Interviewer: What surface does this nanobody cover on its target, an ASCH domain-containing protein from Bacillota?

Target: MKKTEHNSVGIMWKNYLETIGESISNTKKEYVSWHFEITEGAANKLAKLVLEGKKKATASSLWVYEYEGEPIPNEGDYSIITDWDGVAVCIIQTKRVEIIPFNLITGEHARKEGEGDLSLEYWRKVHEEFFTEECNTIDKEFTEGMPVIFEEFEVVYI

Starting nanobody: EVQLVESGGGLVQPGGSLTLSCAASGSPIVGRAMAWYRQAPGKKRELVAGILRFGILEYADSVKGRFTISRDNAKNSVYLQMNSLRAEDTAVYYCAVGSRVGGGLIHWGQGTLVTVSS

Predicted structure:
């Protein structure tokens, strides 16, 4: 089922641009809008973690980006996070993108991602399982040295 | 772009069982969140079961203990085993697959009809 963008998204974008002295008609800035996950509970929970500053990052496999032909995230990219119904919650901006070997992810990185119990042990367990399945699909093998894209972001408008 | 085709729907008596299948093509489904939703006439589409990122399972309260979602990555497919079916389970069932990376669309199948009737 396709969804049209909820009116609140465009309104939030316009209002944000006004706070920085821009308008829809003259801005060169672009955004994408989206919600987390595939269920209402998870989408709303993760959006709340971002809004509250508890989730400030996300981690992905560089190999998956290369396999899919997707560009990696860029510093300065804007996203409007919505709840499950598509209602705008906040605007985030990507502040830092690092390519880090899996085994060099630190407890600080795990805390910034803001999921589970925030520990590095939990982070490593869930990501190793996740990346192993992905790697097998794209004819790669999980290794401790595999390249992780670590994207940090900030809430810039509520 | 991933395409989803559901199958396995049909007419079944209360207390019966069905297995729904969702075959994905165009892209692997591994690493994506996946779910079954259903929509009865006059009602909103509602979650039945999901496999969230990192393998977390979520079930609607109304189906817990009766339905099981599963994934077969080798067959690029998702299944819904439905046991102890009830009249209120009558609906069109849709397979859904999320984006692999942040920011994306949910891809929906065309649906398969399940009718539970005596």
């Amino acid at each position: 089922m396709k969804k049209t963008e909820h009116n609140s998204v465009g309104i939030m974008w316009k209002n944000y641009l006004e706070t920085i002295g821009e308008s829809i008609s003259n801005t060169k800035k672009e955004y994408v809008s989206w919600h987390f996950e595939i269920t209402e509970g998870a989408a709303n929970k993760l959006a709340k973690l971002v809004l509250e500053g508890k989730k400030k990052a996300t981690a992905s496999s560089l190999w998956v980006y290369e396999y899919e032909g997707e560009p990696i995230p860029n510093e300065g990219d804007y996203s409007i996070i919505t709840d499950w119904d598509g209602v705008a919650v906040c605007i985030i901006q990507t502040k830092r993108v690092e390519i880090i070997p899996f085994n060099l992810i630190t407890g600080e990185h795990a805390r910034k991602e803001g999921e589970g119990d925030l520990s590095l042990e939990y982070w490593r367990k869930v990501h190793e399982e996740f990346f192993t399945e992905e790697c097998n699909t794209i004819d790669k093998e999980f290794t401790e040295g595999m390249p992780v894209i670590f994207e940090e972001f900030e809430v810039v408008y509520i | 772009e991933v395409q989803l085709v559901e199958s396995g729907g049909g007419l079944v008596q209360p207390g019966g069982s069905l297995t729904l299948s969702c075959a994905a093509s165009g892209s692997p489904i591994v690493g994506r969140a996946m779910a079954w939703y259903r929509q009865a006439p006059g009602k909103k589409r509602e979650l039945v079961a999901g496999i969230l990122r990192f393998g977390i399972l979520e079930y609607a309260d109304s189906v817990k203990g009766r339905f099981t979602i599963s994934r077969d990555n080798a067959k690029n497919s998702v299944y819904l085993q439905m046991n102890s079916l009830r009249a209120e389970d009558t609906a069109v069932y849709y397979c859904a697959v999320g984006s692999r990376v942040g920011g994306g669309l949910i891809h929906w199948g065309q649906g398969t009809l399940v009718t539970v009737s005596s």

Designer: It covers the target's loop from His35 to Thr39 and nearby helices bearing Glu68, Phe130 and Glu133. Numbering is sequential along each chain, rather than by an antibody scheme. All structures and binding outcomes here are computed, not measured. Each design adds mutations to the baseline, the best nanobody so far.

Interviewer: Binder Glu58, in CDR2, rests against target Thr39 and hydrogen-bonds to it. Is E58G predicted to bind more strongly or more weakly?

Designer: Far more weakly, with no reliable pose. Glycine has no side chain to reach Thr39, which probably matters. The baseline stays.

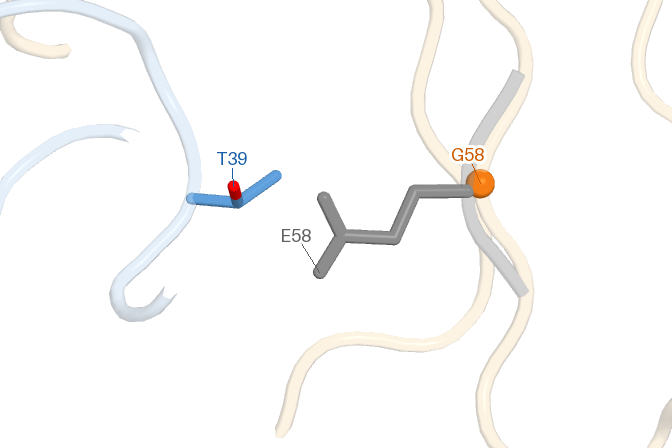
E58G overlaid on the baseline pose by target Thr39, with old side chains gray, new ones orange and target residues blue. Each close-up shows one of several predicted models, with close polar atoms joined by dashes; the text follows the consensus of the predictions, so the two can differ.

Interviewer: In CDR1, Pro28 contacts target Tyr67 and Thr137. In CDR3, Val101 contacts target Tyr65, and Gly103 grazes target Trp34. Is P28K+V101L+G103D an improvement or a regression?

Designer: A predicted improvement, and the new baseline. Lysine keeps Thr137, leucine adds target Glu70, and aspartate brushes target Trp34 and His35. Binder Arg100 gains a hydrogen bond to Thr137, though some loop packing is lost. Leucine's longer reach may help, but no mutation is isolated.

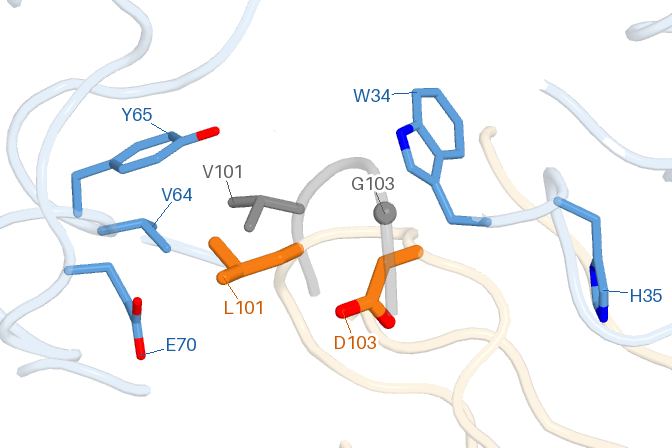
V101L+G103D near target Trp34, His35, Tyr65 and Glu70.

Interviewer: Binder Gly31 skims target Phe130 and Glu133, while binder Arg100 engages target Val64, Glu68 and Thr137. If I introduce G31E+R100K, does binding go down?

Designer: No, it's predicted to hold steady, so neither is kept. Glutamate meets target Glu134, and lysine retains only the Glu68 salt bridge. Gains and losses may cancel.

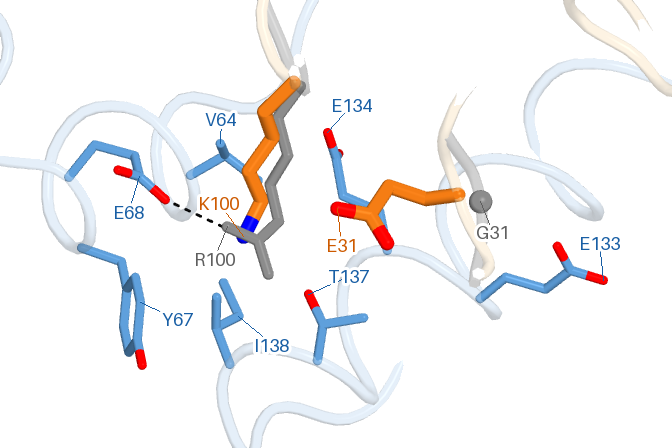
G31E+R100K near target Val64, Glu68, Glu134 and Thr137.

Interviewer: G31Y+R53V replaces that glycine and CDR2's Arg53, which forms salt bridges with target Glu113 and Glu115. If I'm considering ordering it, should I expect better or worse binding?

Designer: Far worse, as modelled. Tyrosine hydrogen-bonds to target Glu68, the pose shifts, and binder Arg100 loses its bridge there. Valine keeps a backbone bond to target Glu37 but cannot pair with acids. Lost charge pairing is a plausible cause.

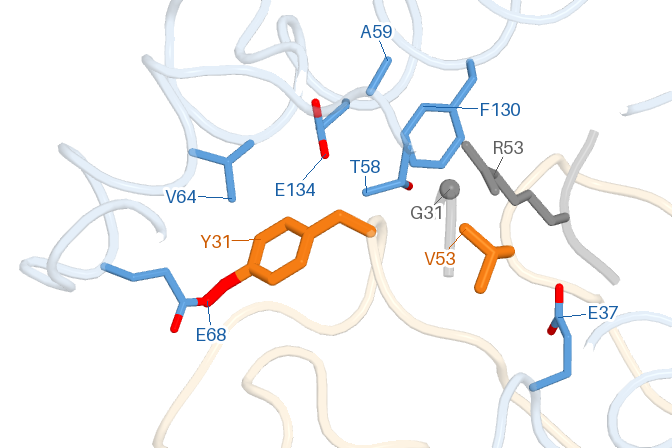
G31Y+R53V near target Glu37, Glu68, Phe130 and Glu134.

Interviewer: CDR3's Ile106 lies against target Ile38 and Trp84. Does I106V bind less well than the baseline?

Designer: Yes, less well in the prediction. Valine, one carbon smaller, keeps Ile38 but loses Trp84, suggesting this hydrophobic patch needs the extra reach.

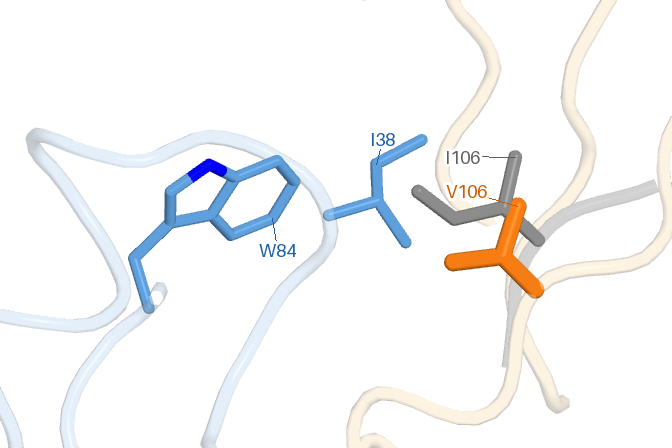
I106V beside target Ile38 and Trp84.

Interviewer: E58R changes the binder's hydrogen-bond partner for target Thr39. Stronger or weaker?

Designer: Far weaker by prediction, without a dependable pose. Both glycine and arginine fare badly, so the site seems to prefer glutamate's size and ability to accept a hydrogen bond.

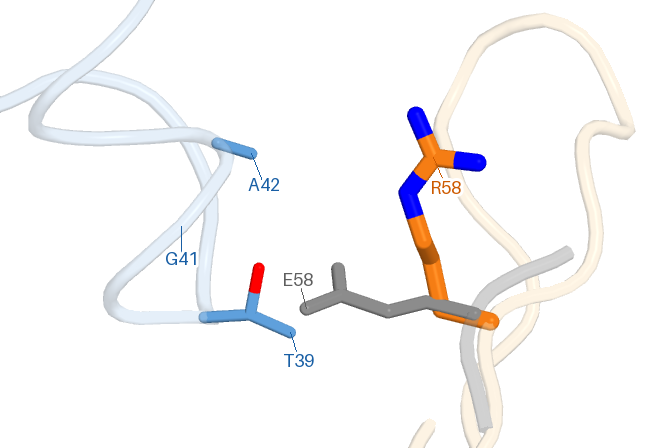
E58R overlaid on the baseline pose near target Thr39, Gly41 and Ala42.

Interviewer: Binder Lys28 touches target Thr137, and CDR3's Gly98 hardly reaches target Ile38. Is K28Q+G98R a step forward or back?

Designer: Forward in predicted binding, and both join the baseline. Glutamine keeps Thr137. Arginine lies along target Phe36 and Glu37, hydrogen-bonding to the backbone of His35 and Glu37. Its donors suit exposed carbonyls, a likely explanation, although the two mutations come together.

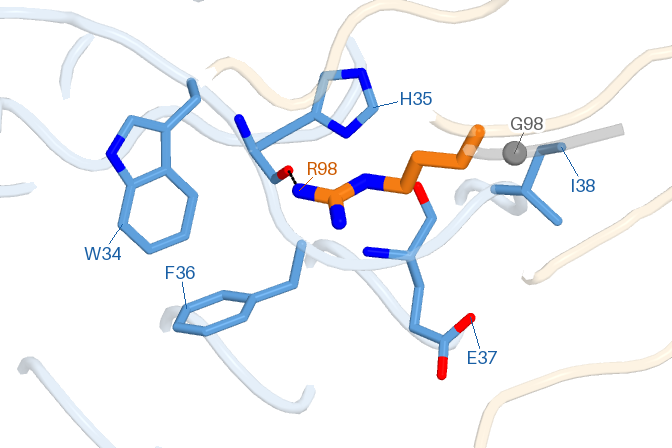
G98R beside target His35, Phe36 and Glu37.

Interviewer: CDR3's Leu105 has no lasting target contact. Does binding drop with L105Q?

Designer: No, computed binding holds, and the baseline stays. Glutamine reaches target Lys2, a contact that apparently adds little.

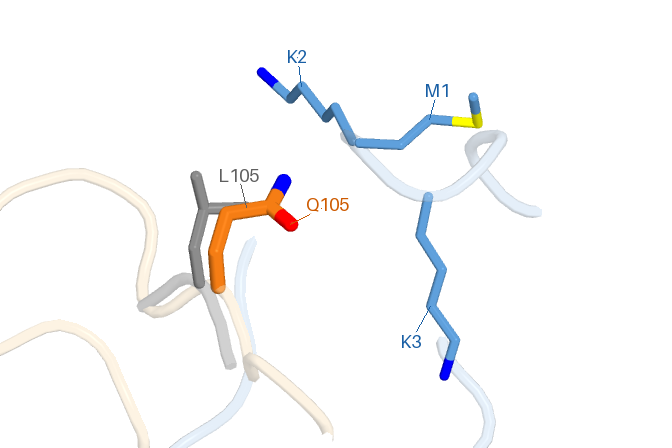
L105Q near target Met1, Lys2 and Lys3.

Interviewer: CDR1's Val30 sits against target Glu133 and Thr137. Would V30G be a better or worse binder to order?

Designer: Better, as predicted, and it becomes the baseline. Glycine only brushes that helix, but binder Gly31 gains a backbone hydrogen bond to Glu133, and binder Arg53 settles against target Phe130. Less bulk may let the loop fit closer.

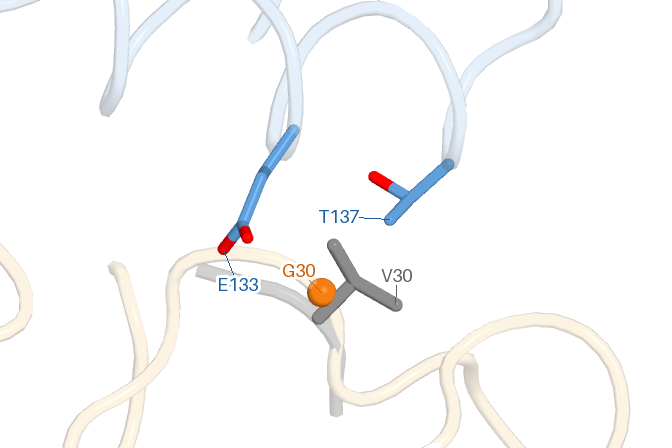
V30G beside target Glu133 and Thr137.

Interviewer: CDR1's Ala33 touches target Ile38, while CDR3's Ser99 has no stable partner. Does A33P+S99G bind less well?

Designer: No, just as well in the model, so the baseline stands. Proline keeps Ile38 and glycine stays unengaged. Binder Gly31 loses its bond to target Glu133 while binder Asn73 gains one, perhaps compensating.

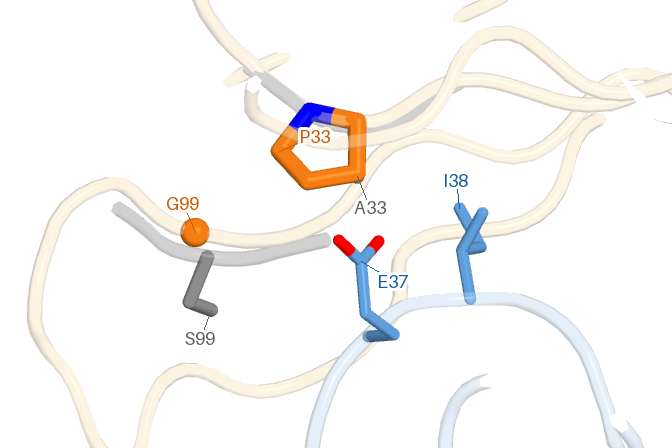
A33P+S99G with target Glu37 and Ile38.

Interviewer: Binder Gln28 contacts target Thr137. Is the reversal, Q28K, stronger or weaker?

Designer: Neither; predicted binding is equivalent, and glutamine stays. Lysine also contacts Thr137. That points to G98R as the source of the earlier paired gain.

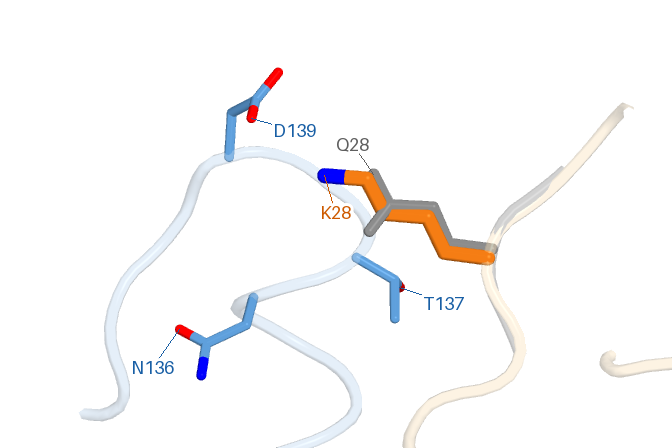
Q28K near target Asn136, Thr137 and Asp139.

Interviewer: Q28K+A33P+G102P alters the binder's contacts with target Thr137 and Ile38, plus CDR3's Gly102, which grazes target Trp34. Improvement or regression?

Designer: Neither; it's predicted on par and isn't adopted. Both contacts persist, and binder Pro102 only skims the surface. Binder Asp103 gains Trp34 while binder Leu101 loses target Val64, possibly an even trade.

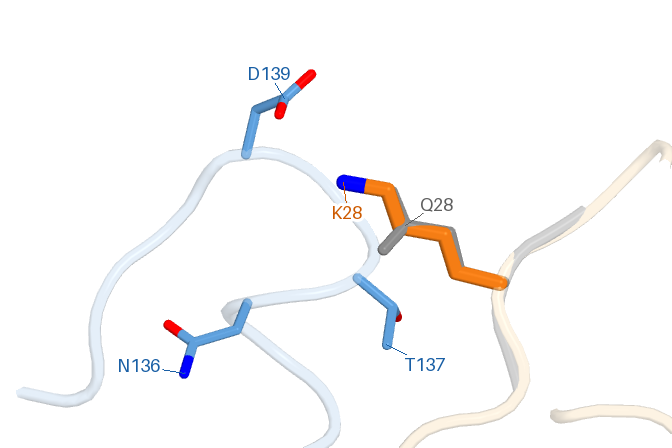
Q28K, from the triple mutation, near target Asn136, Thr137 and Asp139.

Interviewer: Binder Ala33 and Ile106 both touch target Ile38, and binder Arg100 pairs with target Glu68. Does A33F+R100E+I106Q lower binding?

Designer: Yes, predicted binding falls sharply, leaving no trustworthy pose. Phenylalanine may crowd the loop, glutamate may repel Glu68, and glutamine puts a polar group on a hydrophobic patch. This design can't apportion the blame.

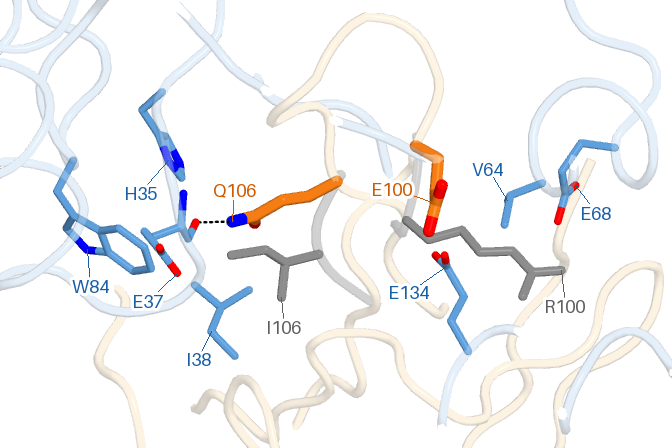
R100E+I106Q near target Ile38, Glu68 and Trp84.

Interviewer: Binder Gly30 brushes target Thr137, binder Leu52 contacts target Glu37 and Ala42, and binder Arg53 engages target Glu37, Ala59, Glu113 and Phe130. Would G30H+L52H+R53Y bind better or worse?

Designer: Far worse, by prediction. The histidines find contacts, including a hydrogen bond from position 52 to Glu37, but tyrosine keeps none of arginine's polar bonds. Binder Gly31 also loses its backbone bond. Arginine's loss is again a suspect, though not in isolation.

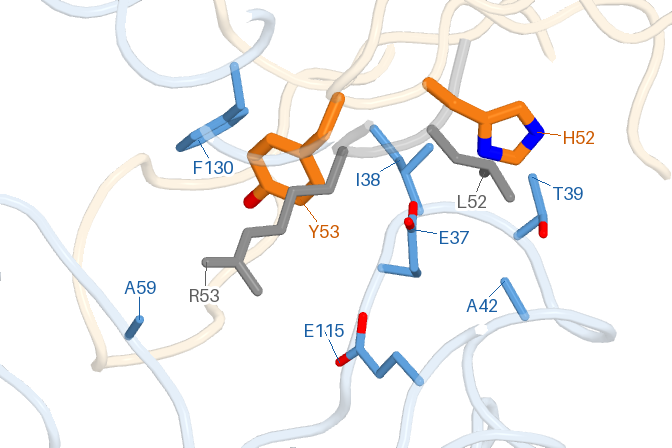
L52H+R53Y near target Glu37, Thr39, Ala59 and Phe130.

Interviewer: Binder Gly102 only grazes target Trp34. Does G102P alone bind less well?

Designer: No, it's expected to bind just as well, and glycine stays. Proline lightly touches target Trp34, His35, Ser60 and Tyr65. The loop seems to tolerate stiffening without profiting.

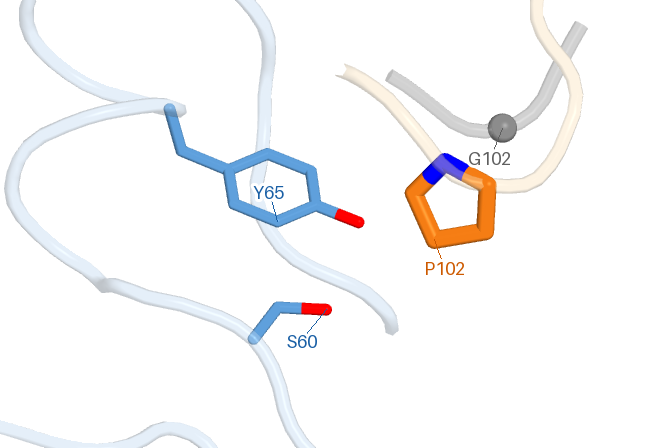
G102P near target Ser60 and Tyr65.

Interviewer: And Q28K+G102P, at the positions facing target Thr137 and Trp34: stronger or weaker?

Designer: Equivalent in the prediction, so nothing is carried forward. Lysine keeps Thr137 and proline's contacts remain light, suggesting these neutral mutations don't reinforce each other.

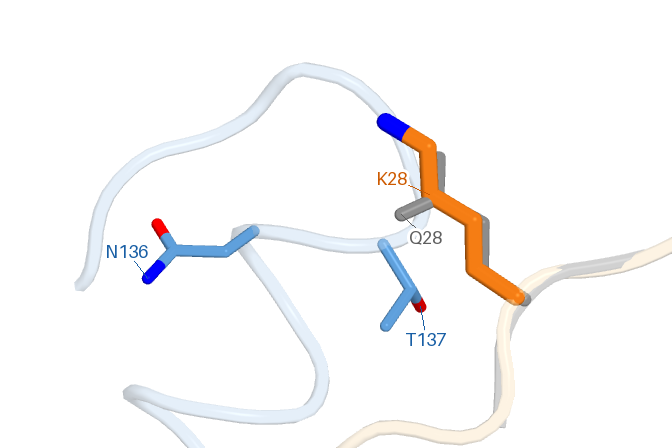
Q28K, from the double mutation, beside target Asn136 and Thr137.

Interviewer: Binder Ala33 rests on target Ile38. Is A33F alone an improvement or a regression?

Designer: A large predicted regression. Phenylalanine touches target Glu37 as well as Ile38, but binder Arg53 loses target Ala59 and Phe130 while gaining Glu115, and binder Gly31 loses its bond. Since compact proline is tolerated, the ring's bulk probably disturbs its neighbors.

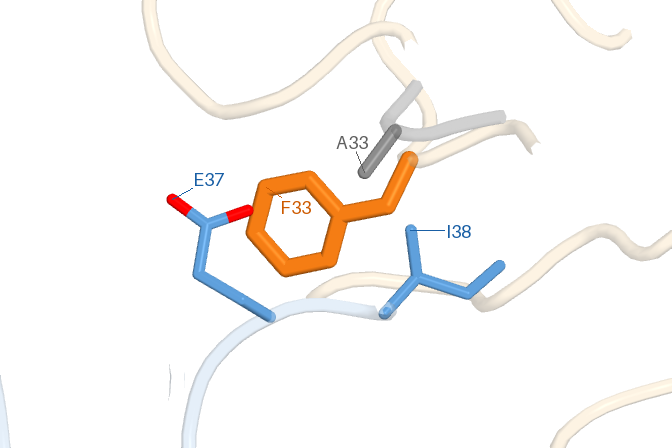
A33F against target Glu37 and Ile38.

Interviewer: Binder Gly30 and Gly102 make only glancing contacts, while binder Leu101 nestles among target Val64, Tyr65, Glu68 and Glu70. Does binding go down with G30N+L101R+G102I?

Designer: Yes, it's predicted to drop. Asparagine contacts target Glu133 and Thr137, and isoleucine gains target Trp34, Phe36 and Thr58, but arginine scarcely engages. Losing leucine's packing may outweigh those additions, though refilling position 30 could also hurt.

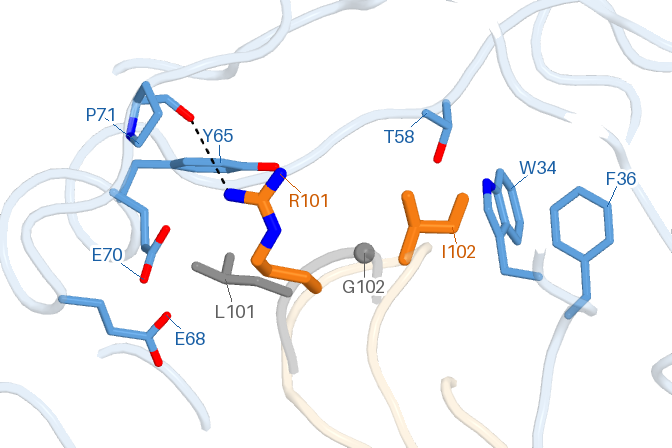
L101R+G102I near target Trp34, Phe36, Tyr65 and Glu70.

Interviewer: Which design is best overall?

Designer: The one carrying P28Q+V30G+G98R+V101L+G103D. It is predicted to bind far better than the start, with a confidently modelled interface.

Its sequence: EVQLVESGGGLVQPGGSLTLSCAASGSQIGGRAMAWYRQAPGKKRELVAGILRFGILEYADSVKGRFTISRDNAKNSVYLQMNSLRAEDTAVYYCAVRSRLGDGLIHWGQGTLVTVSS

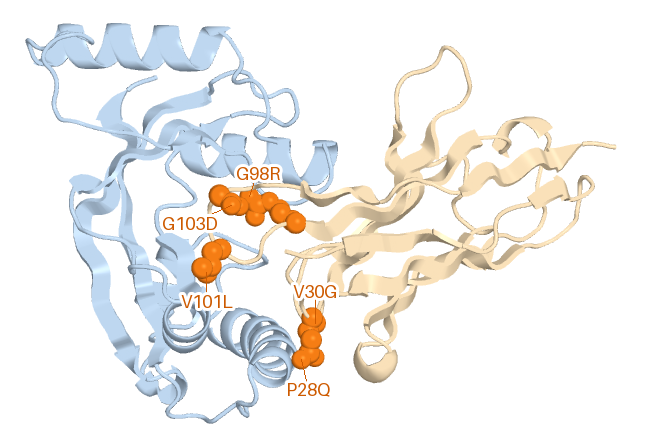
The final complex, with the target pale blue, the binder pale orange and side chains that differ from the start as orange spheres.

Interviewer: So what does this target want from a binder?

Designer: The predictions favor a close grip on its His35 to Thr39 loop. On the binder, that means glutamate at 58 for target Thr39, arginine at 98 for the loop's backbone, a compact residue at 33, and isoleucine at 106 to span target Ile38 and Trp84.

Around that loop, they favor positive side chains facing acids: arginine at 53 for target Glu113, and arginine or perhaps lysine at 100 for target Glu68. Leucine at 101 supplies packing, though the evidence for these three positions comes from combined mutations. Glycine is preferred to valine at 30, while 28, 102 and 105 are more forgiving.

They argue against bulk at 33, shortening 106, replacing glutamate at 58, or giving up the salt bridges. Extra contacts alone don't reliably improve predicted binding.